Scientist: The target is spore-associated protein A from Streptomycetaceae: MHQRIKRAAARVGALTLLAGGTAIAVPTTAQAADYNGVCGSGYSVIDHRDLNLGGTVYLTYNSSNGYNCVVTIRDNPGPALLMLAGLRQTGSSTWTKLDENYYTTYAGPVYLYAAHSCIDWEGGIEDNISGGFDKHCS

The starting nanobody, numbered sequentially along its chain, is: QVQLVESGGGLVQPGGSLRLSCAASGFNFSESTMNWYRQVPGQGLEWVTSIDVRGTTAYADSVKGRFTVSRDNPKSTVSLQMNSLKPEDTGVYYCMAYDRGFYRNRHWGQGTQVTVSS

Modelled complex:
């Protein structure tokens, strides 16, 4: 029985702080093509993380309005699973922008104004949660 | 008290159609993902389809293109239009709701029988 996605401290692991090295994986164009566009016009994918249960969390940015947007998208639609998409400014004690519910396809979008600030972002499907912390400062 | 009441089942010939309905009460329907499951004789429960709070749907491969789920939030009703029915669609069809309240409970209806037979 799946009741909720756990928010373990493991999401804050050293991998998320070192994701800057993985940002050199410039084939983000192919990953952007898999993004479903739900954040709206003007938002472009700037980062993503794979989720072990067959999905991806995308971090997008709109340079015209200074907002980040996060969406978590399943590879294959199916029975509803507990999913989440979250954003906060780095240092916040809570996930101030969070969508967590049972979804067949995607969680989110969630939006945060973040021009000239660092943000934390996350996505999850059941117990598989990933994201980035202090990784997107502008 | 939470209630989910399915209706619309019956006997139909192969190739026929039925429309199932599930009337919901006692929880926040508009914030709940709604689901149809079926119990096929000699098998466990099988997921048929889901419709989330935004109206986005997903279907089991065995029913894609033949079944359509819809929801009417003002009426607290989820419906299942079943077309091109086959004998293998025979079973008891259950409505299930994810309650997004503090405990995230699942609520089940009593089921409605669908029989597809010549």
């Amino acid at each position: 029985m799946h009741q909720r996605i756990k928010r373990a401290a493991a999401r804050v692991g050293a991998l998320t702080l070192l994701a800057g090295g993985t940002a050199i994986a410039v084939p983000t164009t192919a990953q952007a093509a898999d993004y479903n566009g739900v954040c709206g016009s003007g938002y472009s994918v700037i980062d993503h993380r794979d989720l072990n249960l067959g999905g991806t969390v995308y971090l997008t940015y709109n340079s015209s309005n200074g907002y980040n947007c996060v969406v978590t998208i399943r590879d294959n639609p199916g029975p509803a699973l507990l999913m989440l998409a979250g954003l906060r400014q780095t240092g916040s004690s809570t996930w101030t922008k969070l969508d967590e519910n049972y979804y067949t396809t995607y969680a989110g979008p969630v939006y945060l104004y973040a021009a000239h600030s660092c943000i934390d972002w996350e996505g999850g499907i059941e117990d598989n949660i990933s994201g980035g912390f202090d990784k997107h400062c502008s | 008290q939470v209630q989910l009441v399915e209706s619309g089942g019956g006997l139909v010939q192969p190739g026929g159609s039925l429309r199932l309905s599930c009337a919901a009460s006692g929880f926040n329907f508009s914030e709940s993902t709604m689901n149809w499951y079926r119990q096929v004789p000699g098998q466990g429960l099988e997921w048929v389809t889901s419709i989330d709070v935004r109206g986005t749907t997903a279907y089991a491969d065995s029913v894609k293109g033949r079944f359509t789920v819809s929801r009417d939030n003002p009426k607290s009703t989820v419906s299942l239009q079943m077309n091109s029915l086959k004998p293998e669609d025979t079973g008891v069809y259950y409505c299930m709701a994810y309650d997004r309240g503090f405990y995230r409970n699942r609520h089940w209806g009593q089921g409605t029988q669908v029989t597809v037979s010549s």

Colleague: Every structure and every effect on binding here is computed, not measured.

Scientist: What happens to binding in the R54K mutant?

Colleague: It is predicted to fall sharply. The binder's Arg54, in CDR2, lies against the target's Tyr103 and Tyr106 and hydrogen-bonds to the backbone of Tyr106 and Gly108. Lysine keeps the charge, but this mutant has no reliable modelled position on the target, so its contacts can't tell us why.

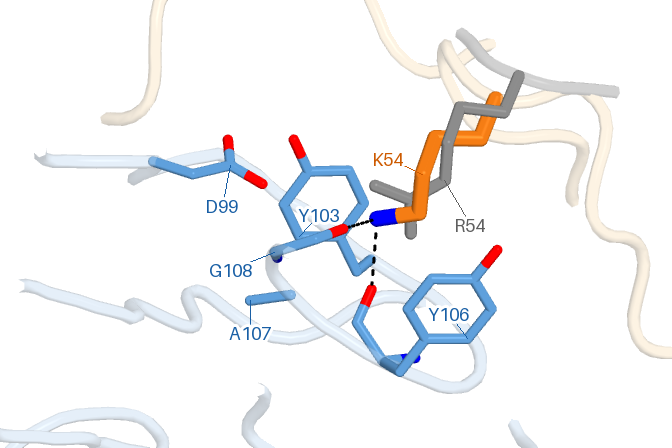
R54K near the target's Tyr103, Tyr106 and Gly108, with the old side chain gray, the new one orange and target residues blue. Only one of the repeated predictions is pictured each time, with dashes for its possible hydrogen bonds; only those that persist from model to model count as bonds in the text.

Scientist: What is the impact of R54L on binding strength?

Colleague: Predicted strength drops steeply, again without a trustworthy pose. Leucine is shorter and its side chain cannot donate hydrogen bonds, so it presumably can't replace arginine's links to the target backbone.

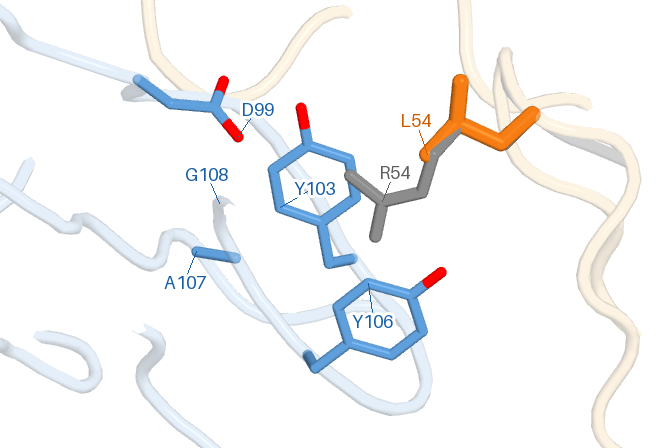
R54L overlaid on the earlier pose, near the target's Tyr103, Tyr106 and Gly108.

Scientist: What does R104Y do to affinity?

Colleague: It raises predicted affinity. The binder's Arg104, in CDR3, makes a salt bridge with the target's Glu100. Tyrosine gives that up, but hydrogen-bonds to the Glu100 backbone and rests against the target's Leu82, Asn101 and Tyr102. That broader fit seems to be worth more than the charge pair. This mutant becomes the running best.

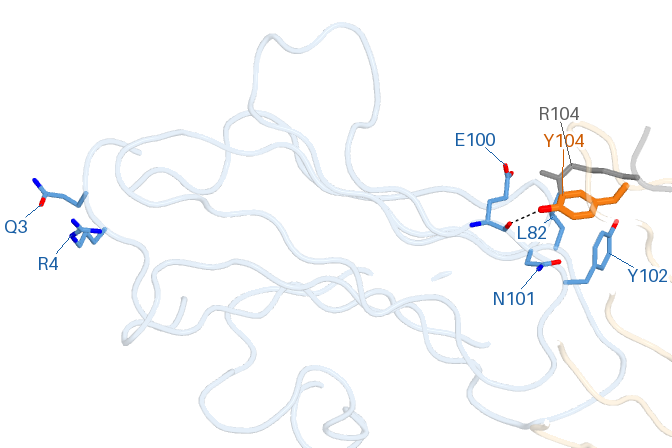
R104Y with the target's Leu82, Glu100, Asn101 and Tyr102.

Scientist: Does T33E improve binding, or is it a liability?

Colleague: It's a serious predicted liability. The binder's Thr33, in CDR1, sits against the target's Tyr102 and hydrogen-bonds to its backbone. With glutamate, no dependable complex emerges. A longer side chain that cannot normally donate that bond probably suits this spot poorly.

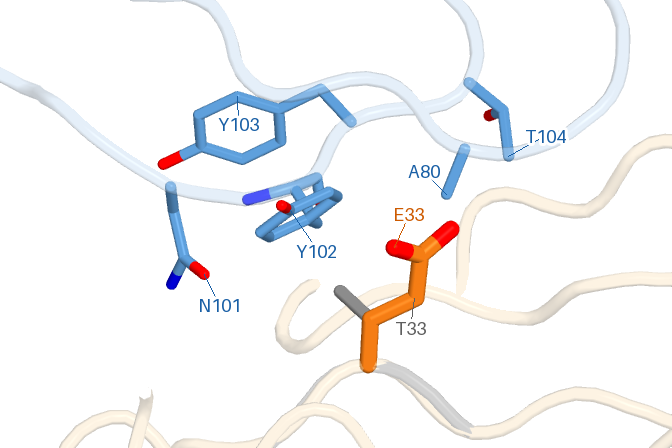
T33E overlaid on the earlier pose, near the target's Asn101, Tyr102 and Tyr103.

Scientist: How would you categorise Y98V: affinity-enhancing, reducing or neutral?

Colleague: Strongly affinity-reducing, by prediction. The binder's Tyr98, in CDR3, also leans on the target's Tyr102. The valine mutant has no convincing placement, perhaps because a small branched side chain can't supply the surface of an aromatic ring.

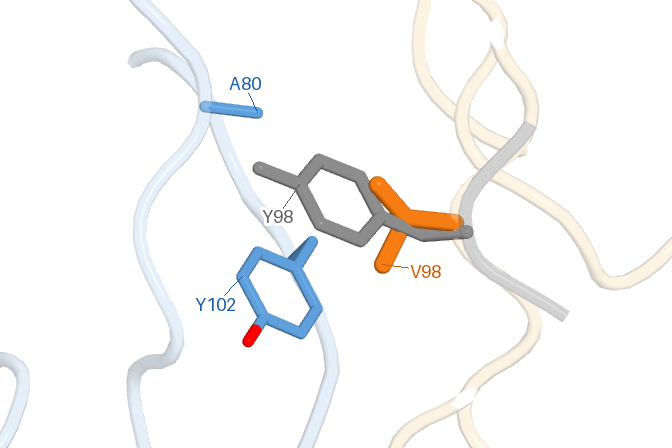
Y98V overlaid on the earlier pose, beside the target's Ala80 and Tyr102.

Scientist: Should I worry about R100N?

Colleague: No, predicted binding stays about the same. In the running best, Arg100 of CDR3 only grazes the target's Glu100 and Asn101. Asparagine gains a hydrogen bond to the target's Arg4, while the binder's Ala58 loses contact with the target's Pro77. Those changes may offset each other, and the substitution isn't carried forward.

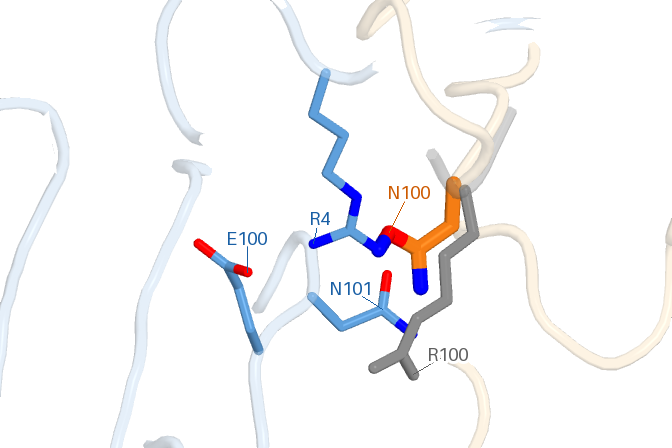
R100N with the old binder overlaid on the new pose, near the target's Arg4, Glu100 and Asn101.

Scientist: What happens to binding with D52F?

Colleague: It likely goes far down. The binder's Asp52, in CDR2, nestles against the target's Tyr103. Phenylalanine might seem a natural partner for that ring, but the mutant yields no credible pose. There may simply be too little room.

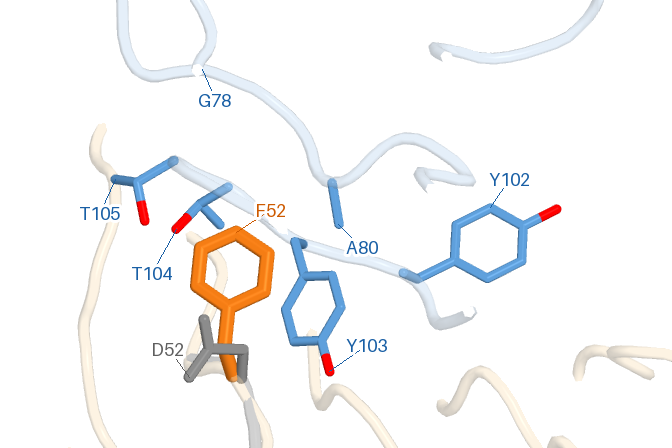
D52F overlaid on the earlier pose, near the target's Tyr102, Tyr103 and Thr104.

Scientist: How does Y104H affect binding strength?

Colleague: Computed strength decreases greatly. Like the binder's Tyr104, histidine touches the target's Leu82 and Tyr102, and it adds a hydrogen bond to Tyr102. However, it loses the Asn101 contact and the bond to the Glu100 backbone. That suggests tyrosine's longer reach matters, and that an aromatic ring alone isn't enough.

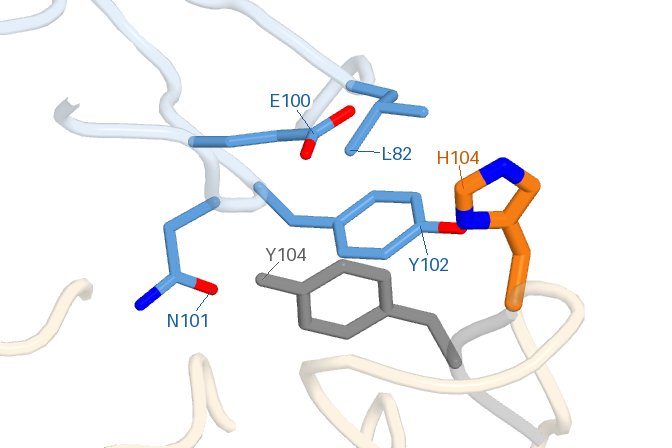
Y104H with the target's Leu82, Glu100, Asn101 and Tyr102.

Scientist: What does T33I do to affinity?

Colleague: It reduces predicted affinity severely and leaves the pose uncertain. Isoleucine keeps threonine's branching but is larger and has no hydroxyl. As with glutamate, the likely trouble is added bulk or losing the bond to the target's Tyr102 backbone.

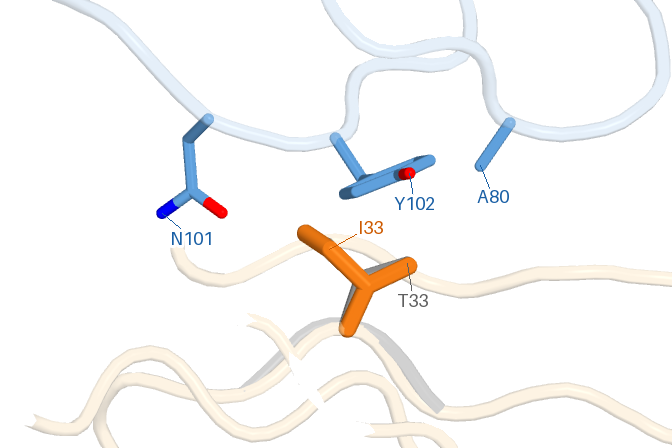
T33I overlaid on the earlier pose, near the target's Ala80, Asn101 and Tyr102.

Scientist: Is D52Y an improvement or a liability?

Colleague: A major liability in the predictions, with no reliable docking. Tyrosine offers a polar hydroxyl that phenylalanine lacks, yet does not rescue the position. That fits the idea that a ring is too large for Asp52's place beside the target's Tyr103.

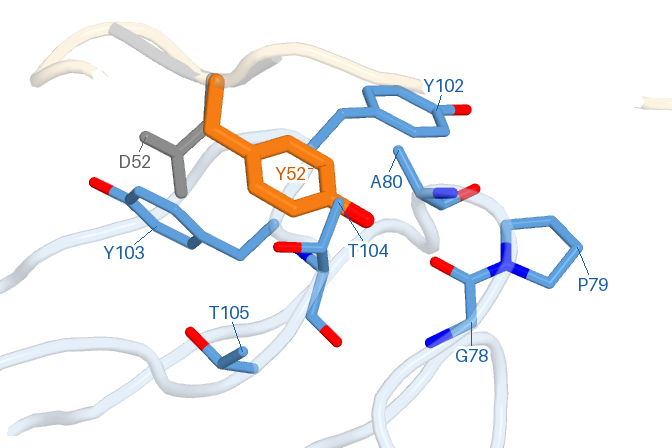
D52Y overlaid on the earlier pose, near the target's Tyr102, Tyr103 and Thr104.

Scientist: How would you categorise R54K, now that the binder carries Tyr104?

Colleague: Predicted to be affinity-enhancing. Here Arg54 contacts the target's Tyr103 and Tyr106 and bonds to the Tyr106 backbone. Lysine keeps both ring contacts, bonds to the Gly108 backbone instead, and forms a salt bridge with the target's Asp99. That charge pair plausibly explains the gain, although the binder's Thr56 loses its packing against the target's Thr105.

The same substitution fares very badly in the starting design. Tyr104 may steady the complex enough for lysine to settle in, but the contacts don't establish that. The running best now has R104Y and R54K.

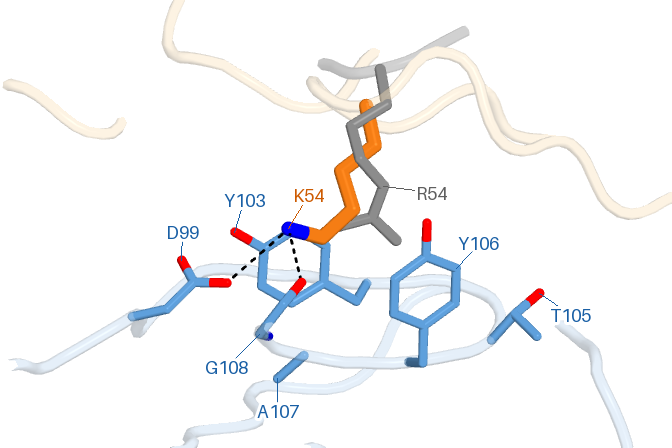
R54K with the target's Asp99, Tyr103, Tyr106 and Gly108.

Scientist: Should I worry about Y98N?

Colleague: Yes, binding is predicted to worsen. Asparagine still touches the target's Tyr102, but the binder's Tyr104 loses its contact with Asn101 and its bond to the Glu100 backbone. So the Tyr98 ring may also help hold that other CDR3 tyrosine in place.

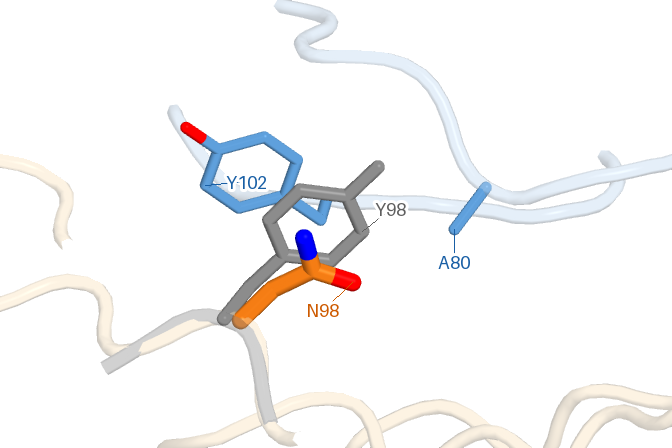
Y98N with the old binder overlaid on the new pose, beside the target's Ala80 and Tyr102.

Scientist: What happens with D52F now that Lys54 is present?

Colleague: Predicted binding plunges again, with no secure pose. In this running best, Asp52 both touches the target's Tyr103 and hydrogen-bonds to its Thr104. Phenylalanine's side chain cannot make that bond, and probably still crowds the site.

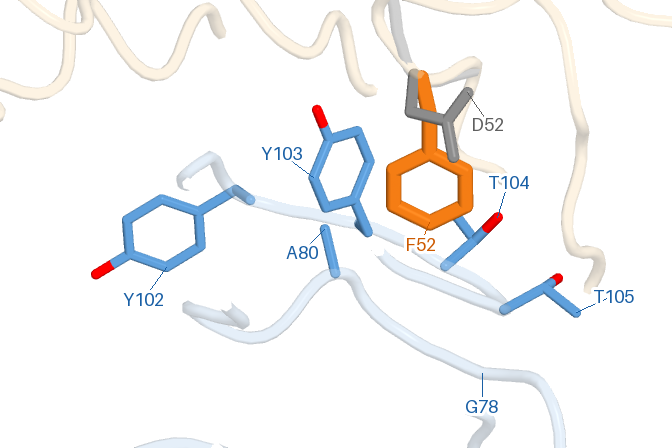
D52F overlaid on the earlier pose, near the target's Tyr103, Thr104 and Thr105.

Scientist: What is the impact of T33L?

Colleague: Expected binding strength decreases sharply, and the complex can't be placed with confidence. Glutamate, isoleucine and leucine are all larger than threonine and all lack its hydroxyl. We therefore can't separate the cost of size from that of the bond to the target's Tyr102 backbone.

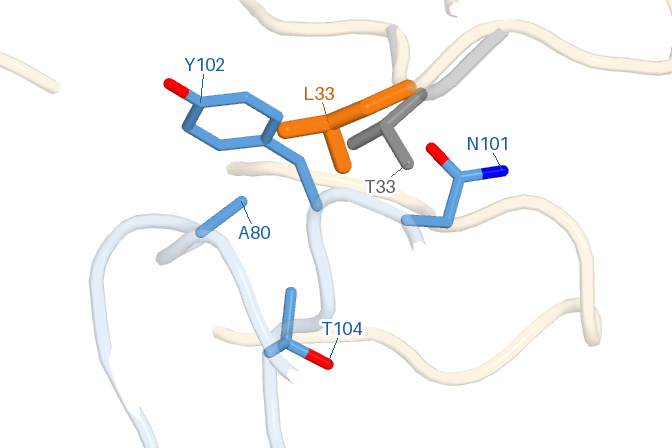
T33L overlaid on the earlier pose, near the target's Ala80, Asn101 and Tyr102.

Scientist: What does Y104M do to affinity?

Colleague: It lowers predicted affinity. Methionine merely brushes the target's Tyr102, giving up tyrosine's contacts with Leu82 and Asn101 and its bond to the Glu100 backbone. A flexible hydrophobic chain apparently can't replace the broad ring and its hydroxyl. The contacts don't explain why histidine, which keeps more of them, fares worse still.

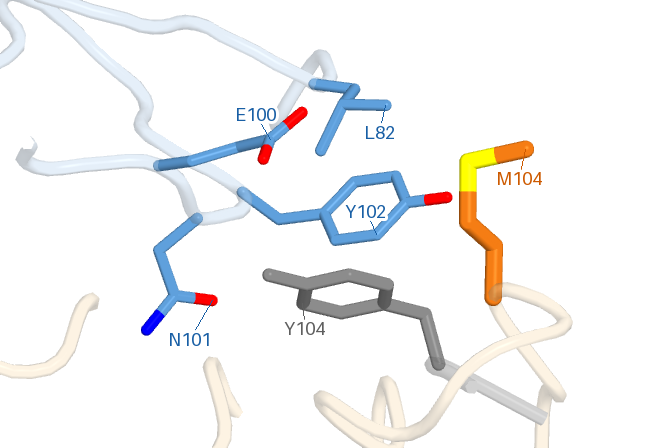
Y104M with the target's Leu82, Glu100, Asn101 and Tyr102.

Scientist: Does T56N improve binding, or is it a liability?

Colleague: It improves predicted binding. The binder's Thr56, in CDR2, only skims the target's loop at Thr104, Thr105 and Tyr106. Asn56 sits against Thr105 and hydrogen-bonds to it, while its backbone bonds to Thr104. The slightly longer polar side chain seems well matched to this hydroxyl-rich loop, and the substitution is kept.

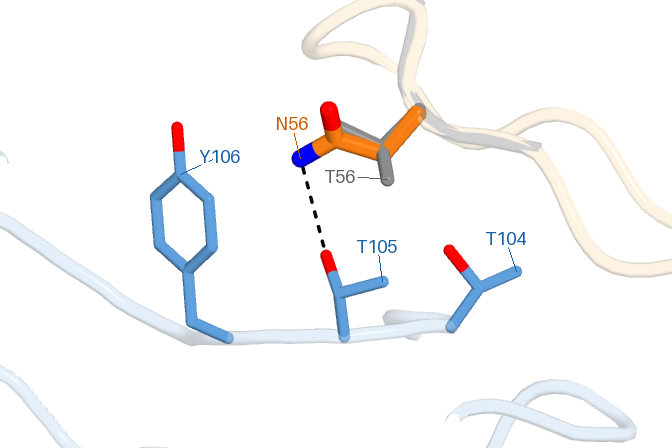
T56N with the old binder overlaid on the new pose, beside the target's Thr104, Thr105 and Tyr106.

Scientist: Which design is best overall?

Colleague: The one combining R104Y, R54K and T56N. It is predicted to bind far better than the start, with a confidently modelled interface. Its sequence is: QVQLVESGGGLVQPGGSLRLSCAASGFNFSESTMNWYRQVPGQGLEWVTSIDVKGNTAYADSVKGRFTVSRDNPKSTVSLQMNSLKPEDTGVYYCMAYDRGFYYNRHWGQGTQVTVSS

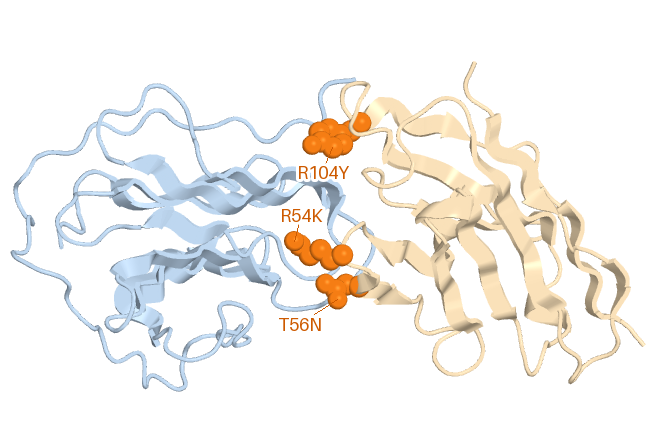
The final complex, with the target pale blue, the binder pale orange and the side chains that differ from the start as orange spheres.

Scientist: So what does this target want from a binder?

Colleague: The predictions favor gripping its strand and loop from Asp99 to Gly108, by covering the tyrosines and hydrogen-bonding to the backbone. Around the target's Tyr102, they favor a small hydroxyl-bearing threonine at binder position 33 and tyrosines at 98 and 104, the latter also reaching Leu82 and the Glu100 backbone.

In CDR2, they favor compact, polar aspartate at 52 and asparagine at 56, facing the target's Thr104 and Thr105. Position 54 suits a long, positive side chain against the target's Tyr103 and Tyr106, with lysine pairing with Asp99 and preferred once the binder has Tyr104. The binder's Trp47 and Ala58 cover the target's Pro77 to Pro79 loop, though neither is varied here, and binder position 100 accepts arginine or asparagine.

The predictions argue against larger residues at 33, aromatic rings at 52, leucine at 54, and trading the tyrosines at 98 or 104 for smaller or more flexible side chains.